# Binding a Leucine-Rich Helix and a Basic Edge: A Minibinder Against an SRPBCC Family Protein

The surface covered by this binder had two characters. One part was a helix lined with leucines, greasy but interrupted by an arginine. The other was an edge of strand and loop, where arginine and lysine supplied positive charge around a short stretch containing alanine, glutamine and proline. The target was an SRPBCC family protein from Actinomycetota, and the sequence used may be only one domain of it. Proteins of this family share a fold that often encloses a ligand pocket.

Every structure and every outcome described here was computed, not measured; whether any of these designs really binds is unknown.

Target sequence: MRWTNTLEIDTPIDLLWQVTMDVDALPSMTPTMSAVERLTPGELRPGSRVRIKQPAQPARVWTVTTADAPHRFVWQTKVGPATMVATHELTETERGTRNMLTLELTGPGSGLLGRLISGKITETLTTENAGFKRTAESLKS

Starting binder, a minibinder of 66 residues: QTEEERREFIRILRPLIAALRRYLIANGVDPDSDENFGDEEGSPVSDAKWILMIARRALAEALASQ

Backbone model:
Amino acid sequence: MRWTNTLEIDTPIDLLWQVTMDVDALPSMTPTMSAVERLTPGELRPGSRVRIKQPAQPARVWTVTTADAPHRFVWQTKVGPATMVATHELTETERGTRNMLTLELTGPGSGLLGRLISGKITETLTTENAGFKRTAESLKS
Amino acid sequence: QTEEERREFIRILRPLIAALRRYLIANGVDPDSDENFGDEEGSPVSDAKWILMIARRALAEALASQ
């Protein structure tokens, strides 16, 4: 099952990419995350692990699978027997950067789990993209 | 969305909830408690508890729409 939220952000792509890579600041960008802990030191790269706490659910370890600056960041986690894959795709536009956030749920039980969380996921993606927009645009000089 | 889709969803949710309750009881976890999870990292047991809480809310919502 797959969900997408796309937003135009009035910043250069490299600035939005820096905001995207600054995962320690995620709790200040969105109420959907309450704590973030880097388990792998240094710049995010394939294999980097980050623990994320979201309200009212267990903390989850996200593993980076792609970090192709400045266009594509992918990480994934387990949710029960299923896998949740999150993708950030950044595309230059005439006036700024298009930020496309995608969540994809696959594996055993993903169909039913996806139906259970679909409304919350849609709301979460909207909230998080708005957080990226607000943060990136506030840093523009 | 449709009444048929709602009834099918309820029919699927009831056995899921029953199975999750049995699993949690077998693992010494109260299936009926409210849980905030704190800083606990996800595990098969904690994920089962979280999914049970979501499934119960979804069932209650589906029943309340009629």

In the starting model, the binder's helix 1 laid Phe9 against the target's Arg115, and Ile12 and Leu16 against its Leu112. On helix 2, the binder's Ile54 and Ala55 met the target's Leu116. The loop between these helices reached the basic edge: the binder's Glu41 formed a salt bridge with the target's Arg51, Phe37 packed against Ala56, Gln57 and Pro58, and the backbones of Glu40 and Gly42 hydrogen-bonded to that of the target's Ala59. At the start of helix 2, the binder's Asp47 paired with the target's Arg60, while Trp50 covered Gln57, Pro58, Val79 and Ile117. Each variant below changed one binder residue and was compared with the parent sequence, meaning the best design up to that point.

## G42A: glycine to alanine in the loop

The first swap, G42A, gave a better predicted binder and became the parent sequence. Gly42 sat in the binder's loop, its backbone hydrogen-bonded to the backbone of the target's Ala59. Ala42 kept that bond and also packed against the target's Arg60. The backbones of the binder's Asn36 and Asp39 gained hydrogen bonds to the target's Lys53 and Arg51. A likely reason is that the small methyl group added contact at no cost to the existing bond.

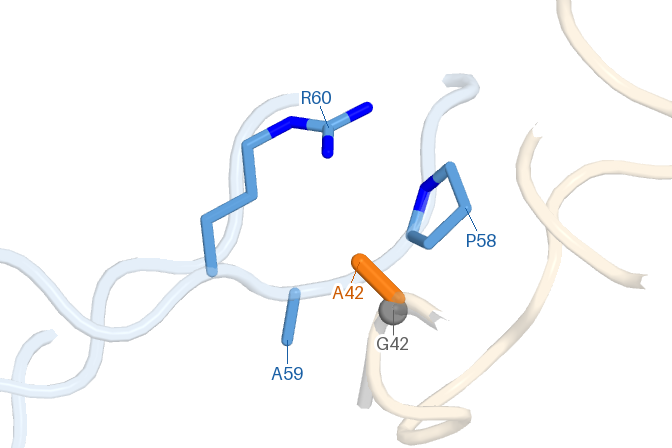
G42A in close-up, with the old side chain in gray, the new one in orange and the target's Pro58, Ala59 and Arg60 in blue. In every panel, a dashed line is a polar contact in that particular model; only those that persist from model to model count as bonds in the text.

## E5Q: glutamate to glutamine on helix 1

E5Q was predicted to leave binding essentially unchanged, so the parent sequence stayed as it was. Glu5, near the beginning of the binder's helix 1, had made only slight contact with the target's Arg115, and Gln5 made no steady contact at all. Opposite charges attract, but this pair was probably too loosely engaged for the loss of charge to matter. Elsewhere, the binder's Ala55 gained packing against the target's Leu116.

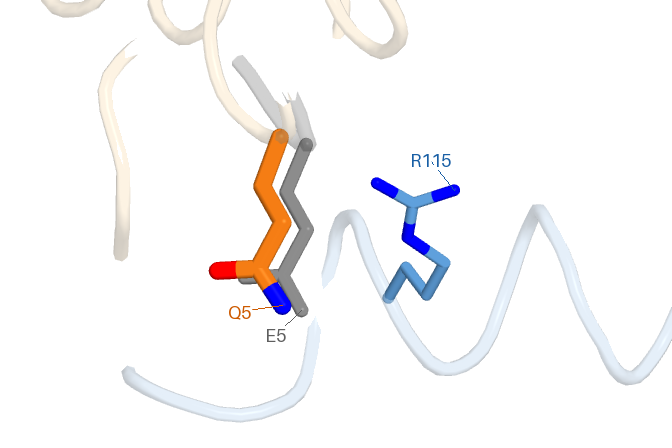
Close-up of E5Q beside the target's Arg115.

## W50K: tryptophan to lysine on helix 2

W50K was far inferior by the score, and the parent sequence was retained. Trp50 had spread over the target's Gln57, Pro58 and Val79, and its side chain had hydrogen-bonded to the backbone of Ala56. Lys50 held on to Gln57, through packing and a hydrogen bond, but lost the rest. It also brought a positive charge close to the target's Arg60, and this repulsion, together with the lost nonpolar contact, plausibly explains the large drop. The damage spread into the loop, where the binder's Phe37 lost its packing on Ala56, and Asn36 and Asp39 lost their backbone hydrogen bonds to the target.

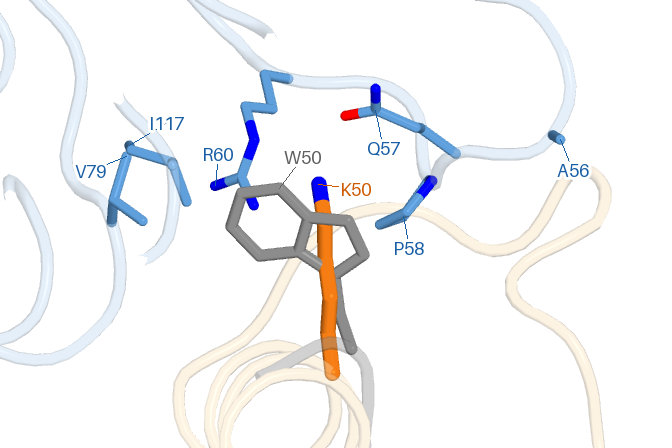
Close-up of W50K among the target's Ala56, Gln57, Pro58, Arg60, Val79 and Ile117.

## D47V: aspartate to valine on helix 2

D47V was predicted to diminish binding, and it was not carried forward. In the parent sequence, Asp47 formed a salt bridge with the target's Arg60, while its side chain hydrogen-bonded to the backbone of Gly80 and packed there too. Val47 did no more than graze the target's Pro58 and Gly80. The simplest inference is that an uncharged side chain could not replace the acid's pairing with arginine. Other contacts went as well, including the binder's Trp50 hydrogen bond to the backbone of Ala56, although Trp50 gained packing on the target's Ile117.

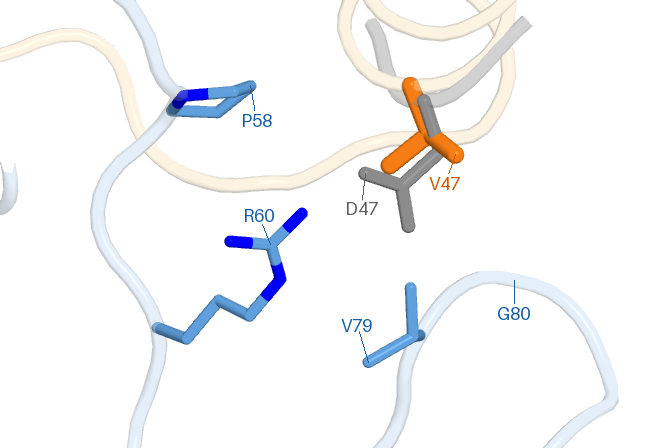
Close-up of D47V near the target's Pro58, Arg60, Val79 and Gly80.

## F9W: phenylalanine to tryptophan on helix 1

With F9W the variant was superior by the score, and it became the new parent sequence. Phe9, on the binder's helix 1, had packed against the target's Arg115 and Leu116. Trp9 kept both and extended to Leu112. The larger aromatic surface probably suited this mostly greasy patch, letting one side chain cover two leucines and the arginine between them.

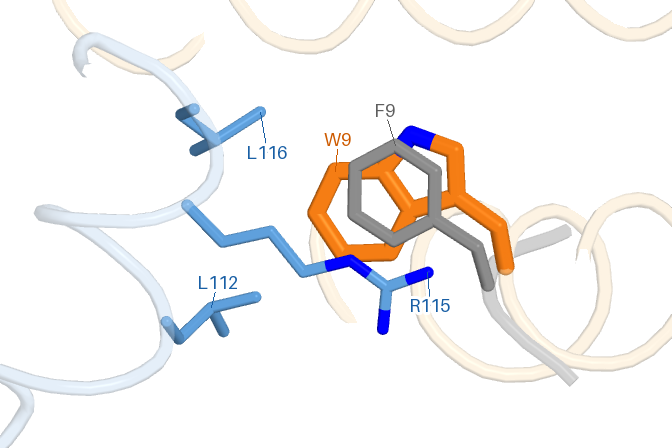
Close-up of F9W against the target's Leu112, Arg115 and Leu116.

## A42W: alanine to tryptophan in the loop

A42W made a poorer predicted binder, so Ala42 remained. The new Trp42 still packed against the target's Arg60, and its backbone still bonded to that of Ala59, so the local contacts alone do not account for the result. The changes lay nearby: the binder's Asn36 and Gly38 lost backbone hydrogen bonds to the target's Lys53, Phe37 gained one, and Asp47 no longer packed against Gly80. Perhaps the bulk of tryptophan disturbed the loop around it.

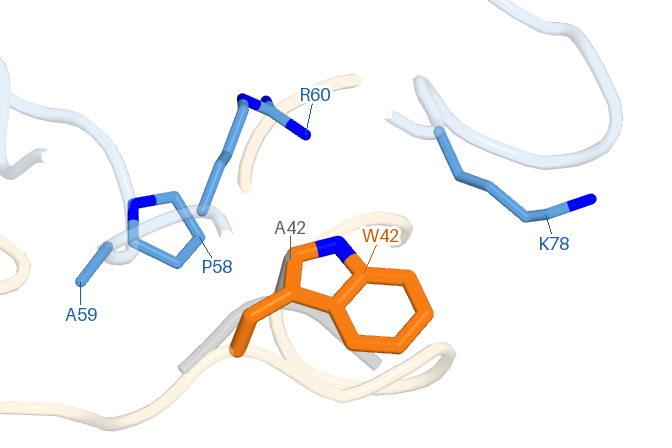
Close-up of A42W near the target's Pro58, Ala59, Arg60 and Lys78.

## I54V: isoleucine to valine on helix 2

The I54V variant ranked level with the parent sequence, which was kept. Ile54, on the binder's helix 2, packed against the target's Leu116, and Val54 did the same. Both side chains are branched and nonpolar, which may be all this spot required. Nearby, the binder's Trp50 gave up its hydrogen bond to the backbone of the target's Ala56 and gained packing on Ile117, with no net effect on the prediction.

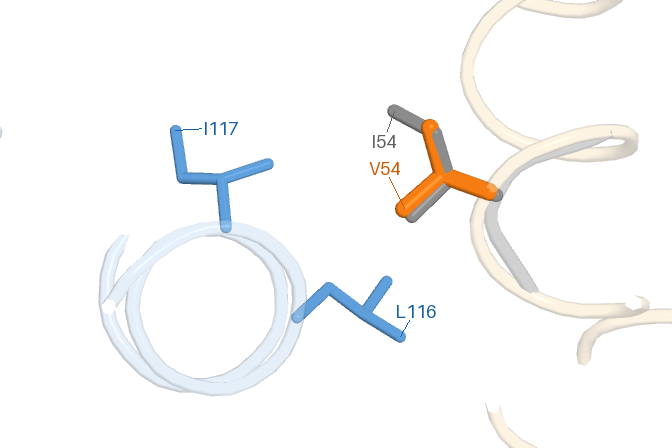
Close-up of I54V beside the target's Leu116 and Ile117.

## W50F: tryptophan to phenylalanine on helix 2

W50F was neither a better nor a poorer predicted binder, and the parent sequence stood. Phe50 lost the hydrogen bond to the backbone of the target's Ala56 and the packing on Val79, yet it still covered Gln57 and Pro58. Set beside the lysine variant, this suggests that a nonpolar aromatic ring over those two residues mattered more than the hydrogen bond. The binder's Ile51 also lost its contact with the target's Leu113.

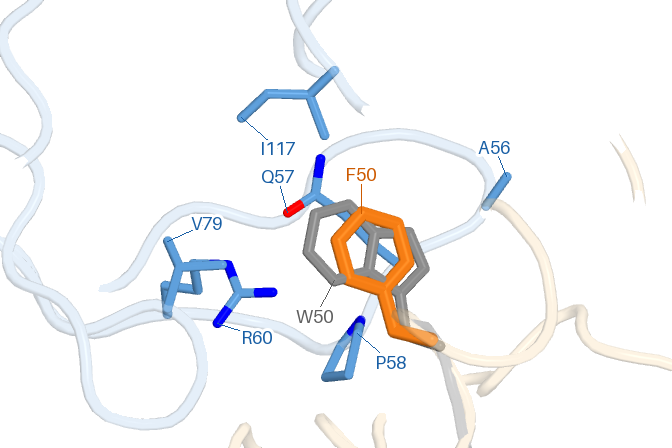
Close-up of W50F among the target's Ala56, Gln57, Pro58, Arg60, Val79 and Ile117.

## Q1E: glutamine to glutamate at the N-terminus

For Q1E, predicted binding did not shift, and the parent sequence was unchanged. Residue 1 lay in the flexible start of the binder and had no steady contact with the target, either as Gln1 or as Glu1. A negative charge placed so far from any partner would be expected to do little.

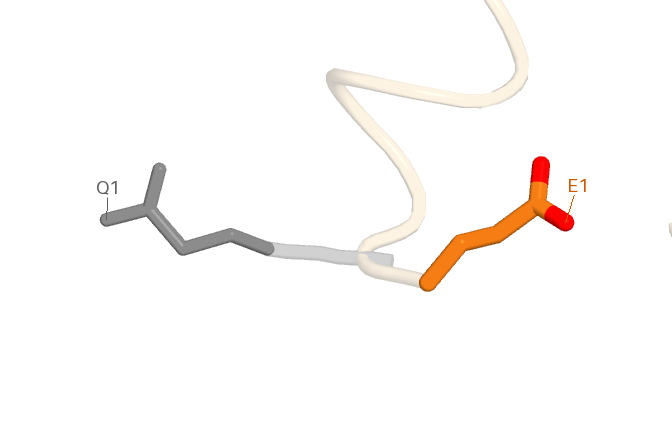
Close-up of Q1E, with the old binder laid onto the new pose and no target residue close enough to be drawn.

## L16R: leucine to arginine on helix 1

L16R matched the parent sequence by the score and was not adopted. Leu16 had packed against the target's Leu112 from the binder's helix 1, and Arg16 kept that contact despite its charge. Arginine carries a long hydrocarbon stretch before its charged end, which may have stood in for the leucine.

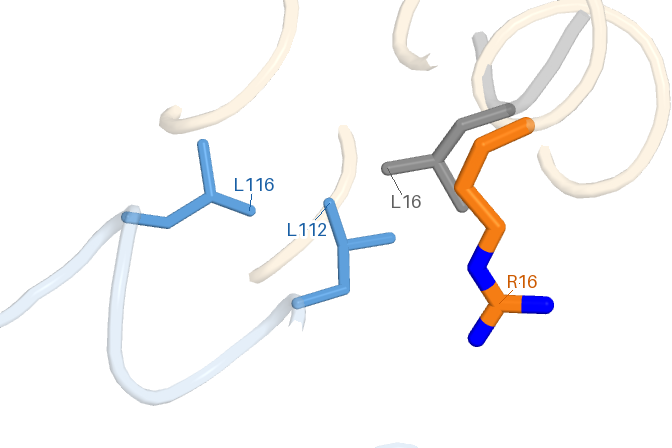
Close-up of L16R beside the target's Leu112 and Leu116.

## S46W: serine to tryptophan on helix 2

S46W brought no appreciable change in predicted binding, so Ser46 stayed. This residue, at the start of the binder's helix 2, packed against the target's Pro58, and so did Trp46. The larger ring recorded no additional partner, which may be why it offered no advantage. Around it, the backbone hydrogen bonds to the target's Lys53 moved: those from the binder's Asn36 and Gly38 were lost, and one from Phe37 appeared.

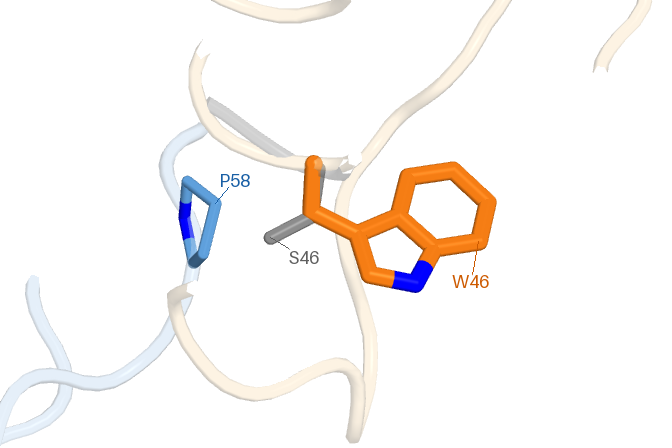
Close-up of S46W against the target's Pro58.

## A42D: alanine to aspartate in the loop

A42D was inferior by the score, and the parent sequence was kept. On charge alone, an acid beside the target's Arg60 might have looked promising. Asp42 did pack there, and its backbone bond to Ala59 survived, but no salt bridge formed. The only recorded loss was the backbone hydrogen bond from the binder's Asn36 to the target's Lys53, too little to explain the result with confidence. One possibility is repulsion from the binder's own acids, since Asp39, Glu40 and Glu41 lie just before this position.

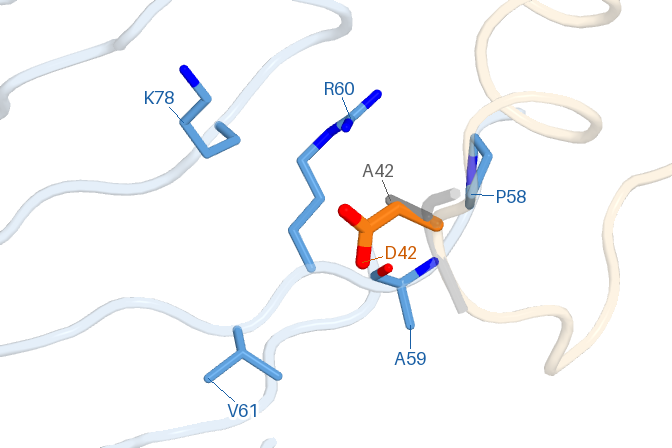
Close-up of A42D near the target's Pro58, Ala59, Arg60, Val61 and Lys78.

## W9L: tryptophan to leucine on helix 1

W9L was a poorer predicted binder, and Trp9 was retained. The tryptophan had packed against the target's Leu112, Arg115 and Leu116, whereas Leu9 only skimmed all three. Leucine is nonpolar too, so the shortfall probably lay in its smaller size and its lack of an aromatic ring. New packing by the binder's Leu13 on Leu116 and Ile54 on Ile117 did not make up the difference.

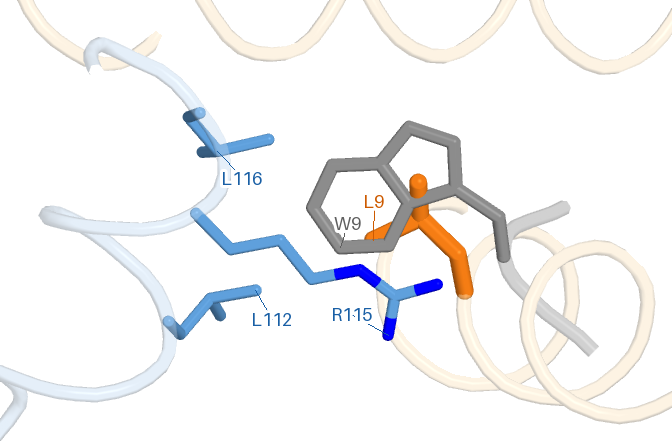
Close-up of W9L against the target's Leu112, Arg115 and Leu116.

## A42S: alanine to serine in the loop

A42S held even with the parent sequence in predicted binding, and Ala42 stayed. Ser42 kept the packing on the target's Arg60 and the backbone bond to Ala59, and its side chain added another hydrogen bond to the backbone of Ala59. That extra bond brought no predicted gain. Serine is small and uncharged, like alanine, which may explain why it was tolerated.

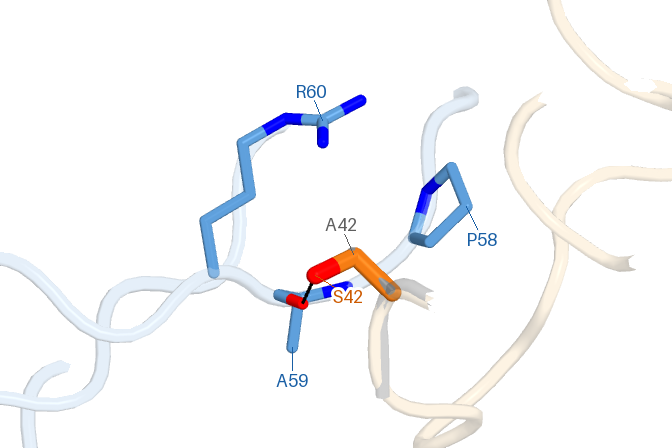
Close-up of A42S beside the target's Pro58, Ala59 and Arg60.

## S46M: serine to methionine on helix 2

S46M was predicted neither to boost nor to diminish binding, leaving the parent sequence in place. Met46 packed against the target's Pro58, as Ser46 had. The backbone hydrogen bonds from the binder's Asn36 and Gly38 to the target's Lys53 disappeared, again without a visible penalty. With serine, tryptophan and methionine all level, this position seemed indifferent to size and polarity.

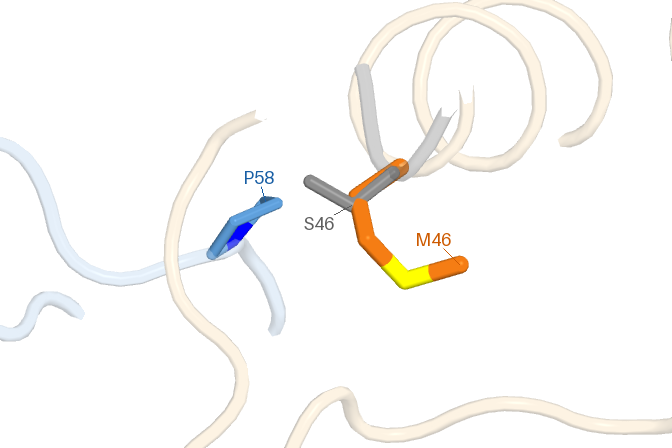
Close-up of S46M against the target's Pro58.

## A55F: alanine to phenylalanine on helix 2

A55F was predicted to diminish binding and was set aside. Ala55 had only lightly touched the target's Leu116, while Phe55 packed on both Leu112 and Leu116. Its neighbors rearranged: the binder's Leu16 lost Leu112 and Ile51 lost Leu113, while Ile54 gained Leu113 and Ile117, and Ala58 gained Leu116. The bulky ring may have forced an otherwise well-fitted helix to resettle, though the contacts do not settle the matter.

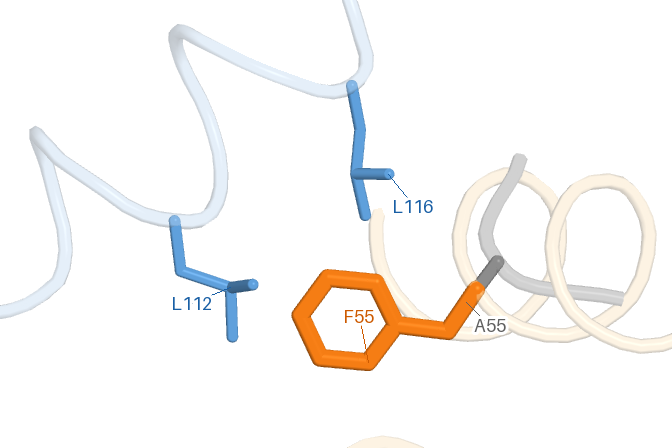
Close-up of A55F beside the target's Leu112 and Leu116.

## I54Y: isoleucine to tyrosine on helix 2

I54Y came out equal to the parent sequence by the score and was not taken up. Tyr54 kept the target's Leu116 and added packing on Ile117 and Lys120, and the binder's Trp50 gained Ile117 as well. The backbone hydrogen bond from the binder's Asn36 to the target's Lys53 was lost. Why the wider contact brought no predicted gain is not clear from the contacts.

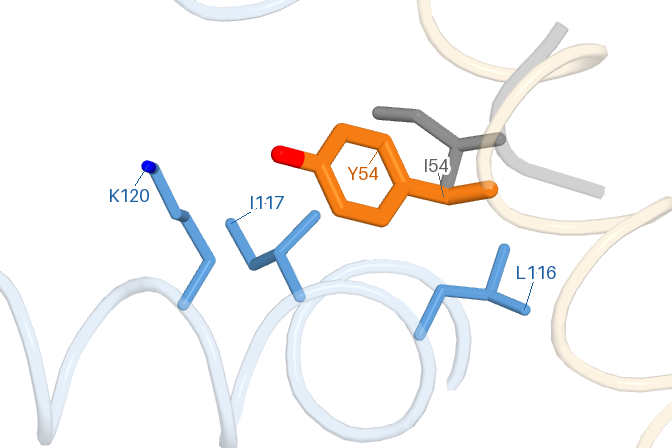
Close-up of I54Y among the target's Leu116, Ile117 and Lys120.

## The resulting design

The best design overall carried two swaps, G42A and F9W, each of which had improved the prediction when added on its own. Together they made it far superior to the starting binder by the score, with a confidently predicted interface.

Final binder: QTEEERREWIRILRPLIAALRRYLIANGVDPDSDENFGDEEASPVSDAKWILMIARRALAEALASQ

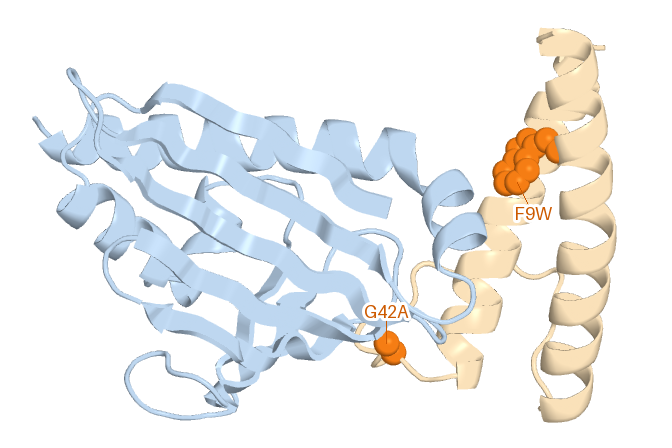
The whole final complex, with the target in pale blue, the binder in pale orange and the side chains that differ from the start as orange spheres.

## What this target wants from a binder

Against the leucine-rich helix, the predictions favored a broad aromatic side chain at binder position 9, where tryptophan outranked both phenylalanine and leucine beside the target's Leu112, Arg115 and Leu116. Position 54 accepted isoleucine, valine or tyrosine, and position 16 accepted leucine or arginine. Position 55 was better left small, since phenylalanine there was predicted to weaken binding.

At the basic edge, the predictions favored an acid at position 47, facing the target's Arg60, although valine was the only alternative tried. Position 50 called for an aromatic ring over Gln57 and Pro58: tryptophan and phenylalanine ranked alike, and lysine was the costliest swap of all. Position 42 wanted something small and uncharged. Alanine outranked glycine and serine equaled alanine, while tryptophan and aspartate were both poorer, so an acid near an arginine was no guarantee of a gain.

Position 46 tolerated very different side chains, and positions 1 and 5 had little influence in the swaps tried. The binder's Phe37 and Glu41 made prominent contacts but were never varied, so their importance remains an assumption. The predictions therefore favor keeping the aromatic residues at 9 and 50 and the acid at 47, and avoiding positive charge at 50 and bulk at 42 or 55. They also caution against counting contacts: several variants gained packing or hydrogen bonds without any predicted improvement.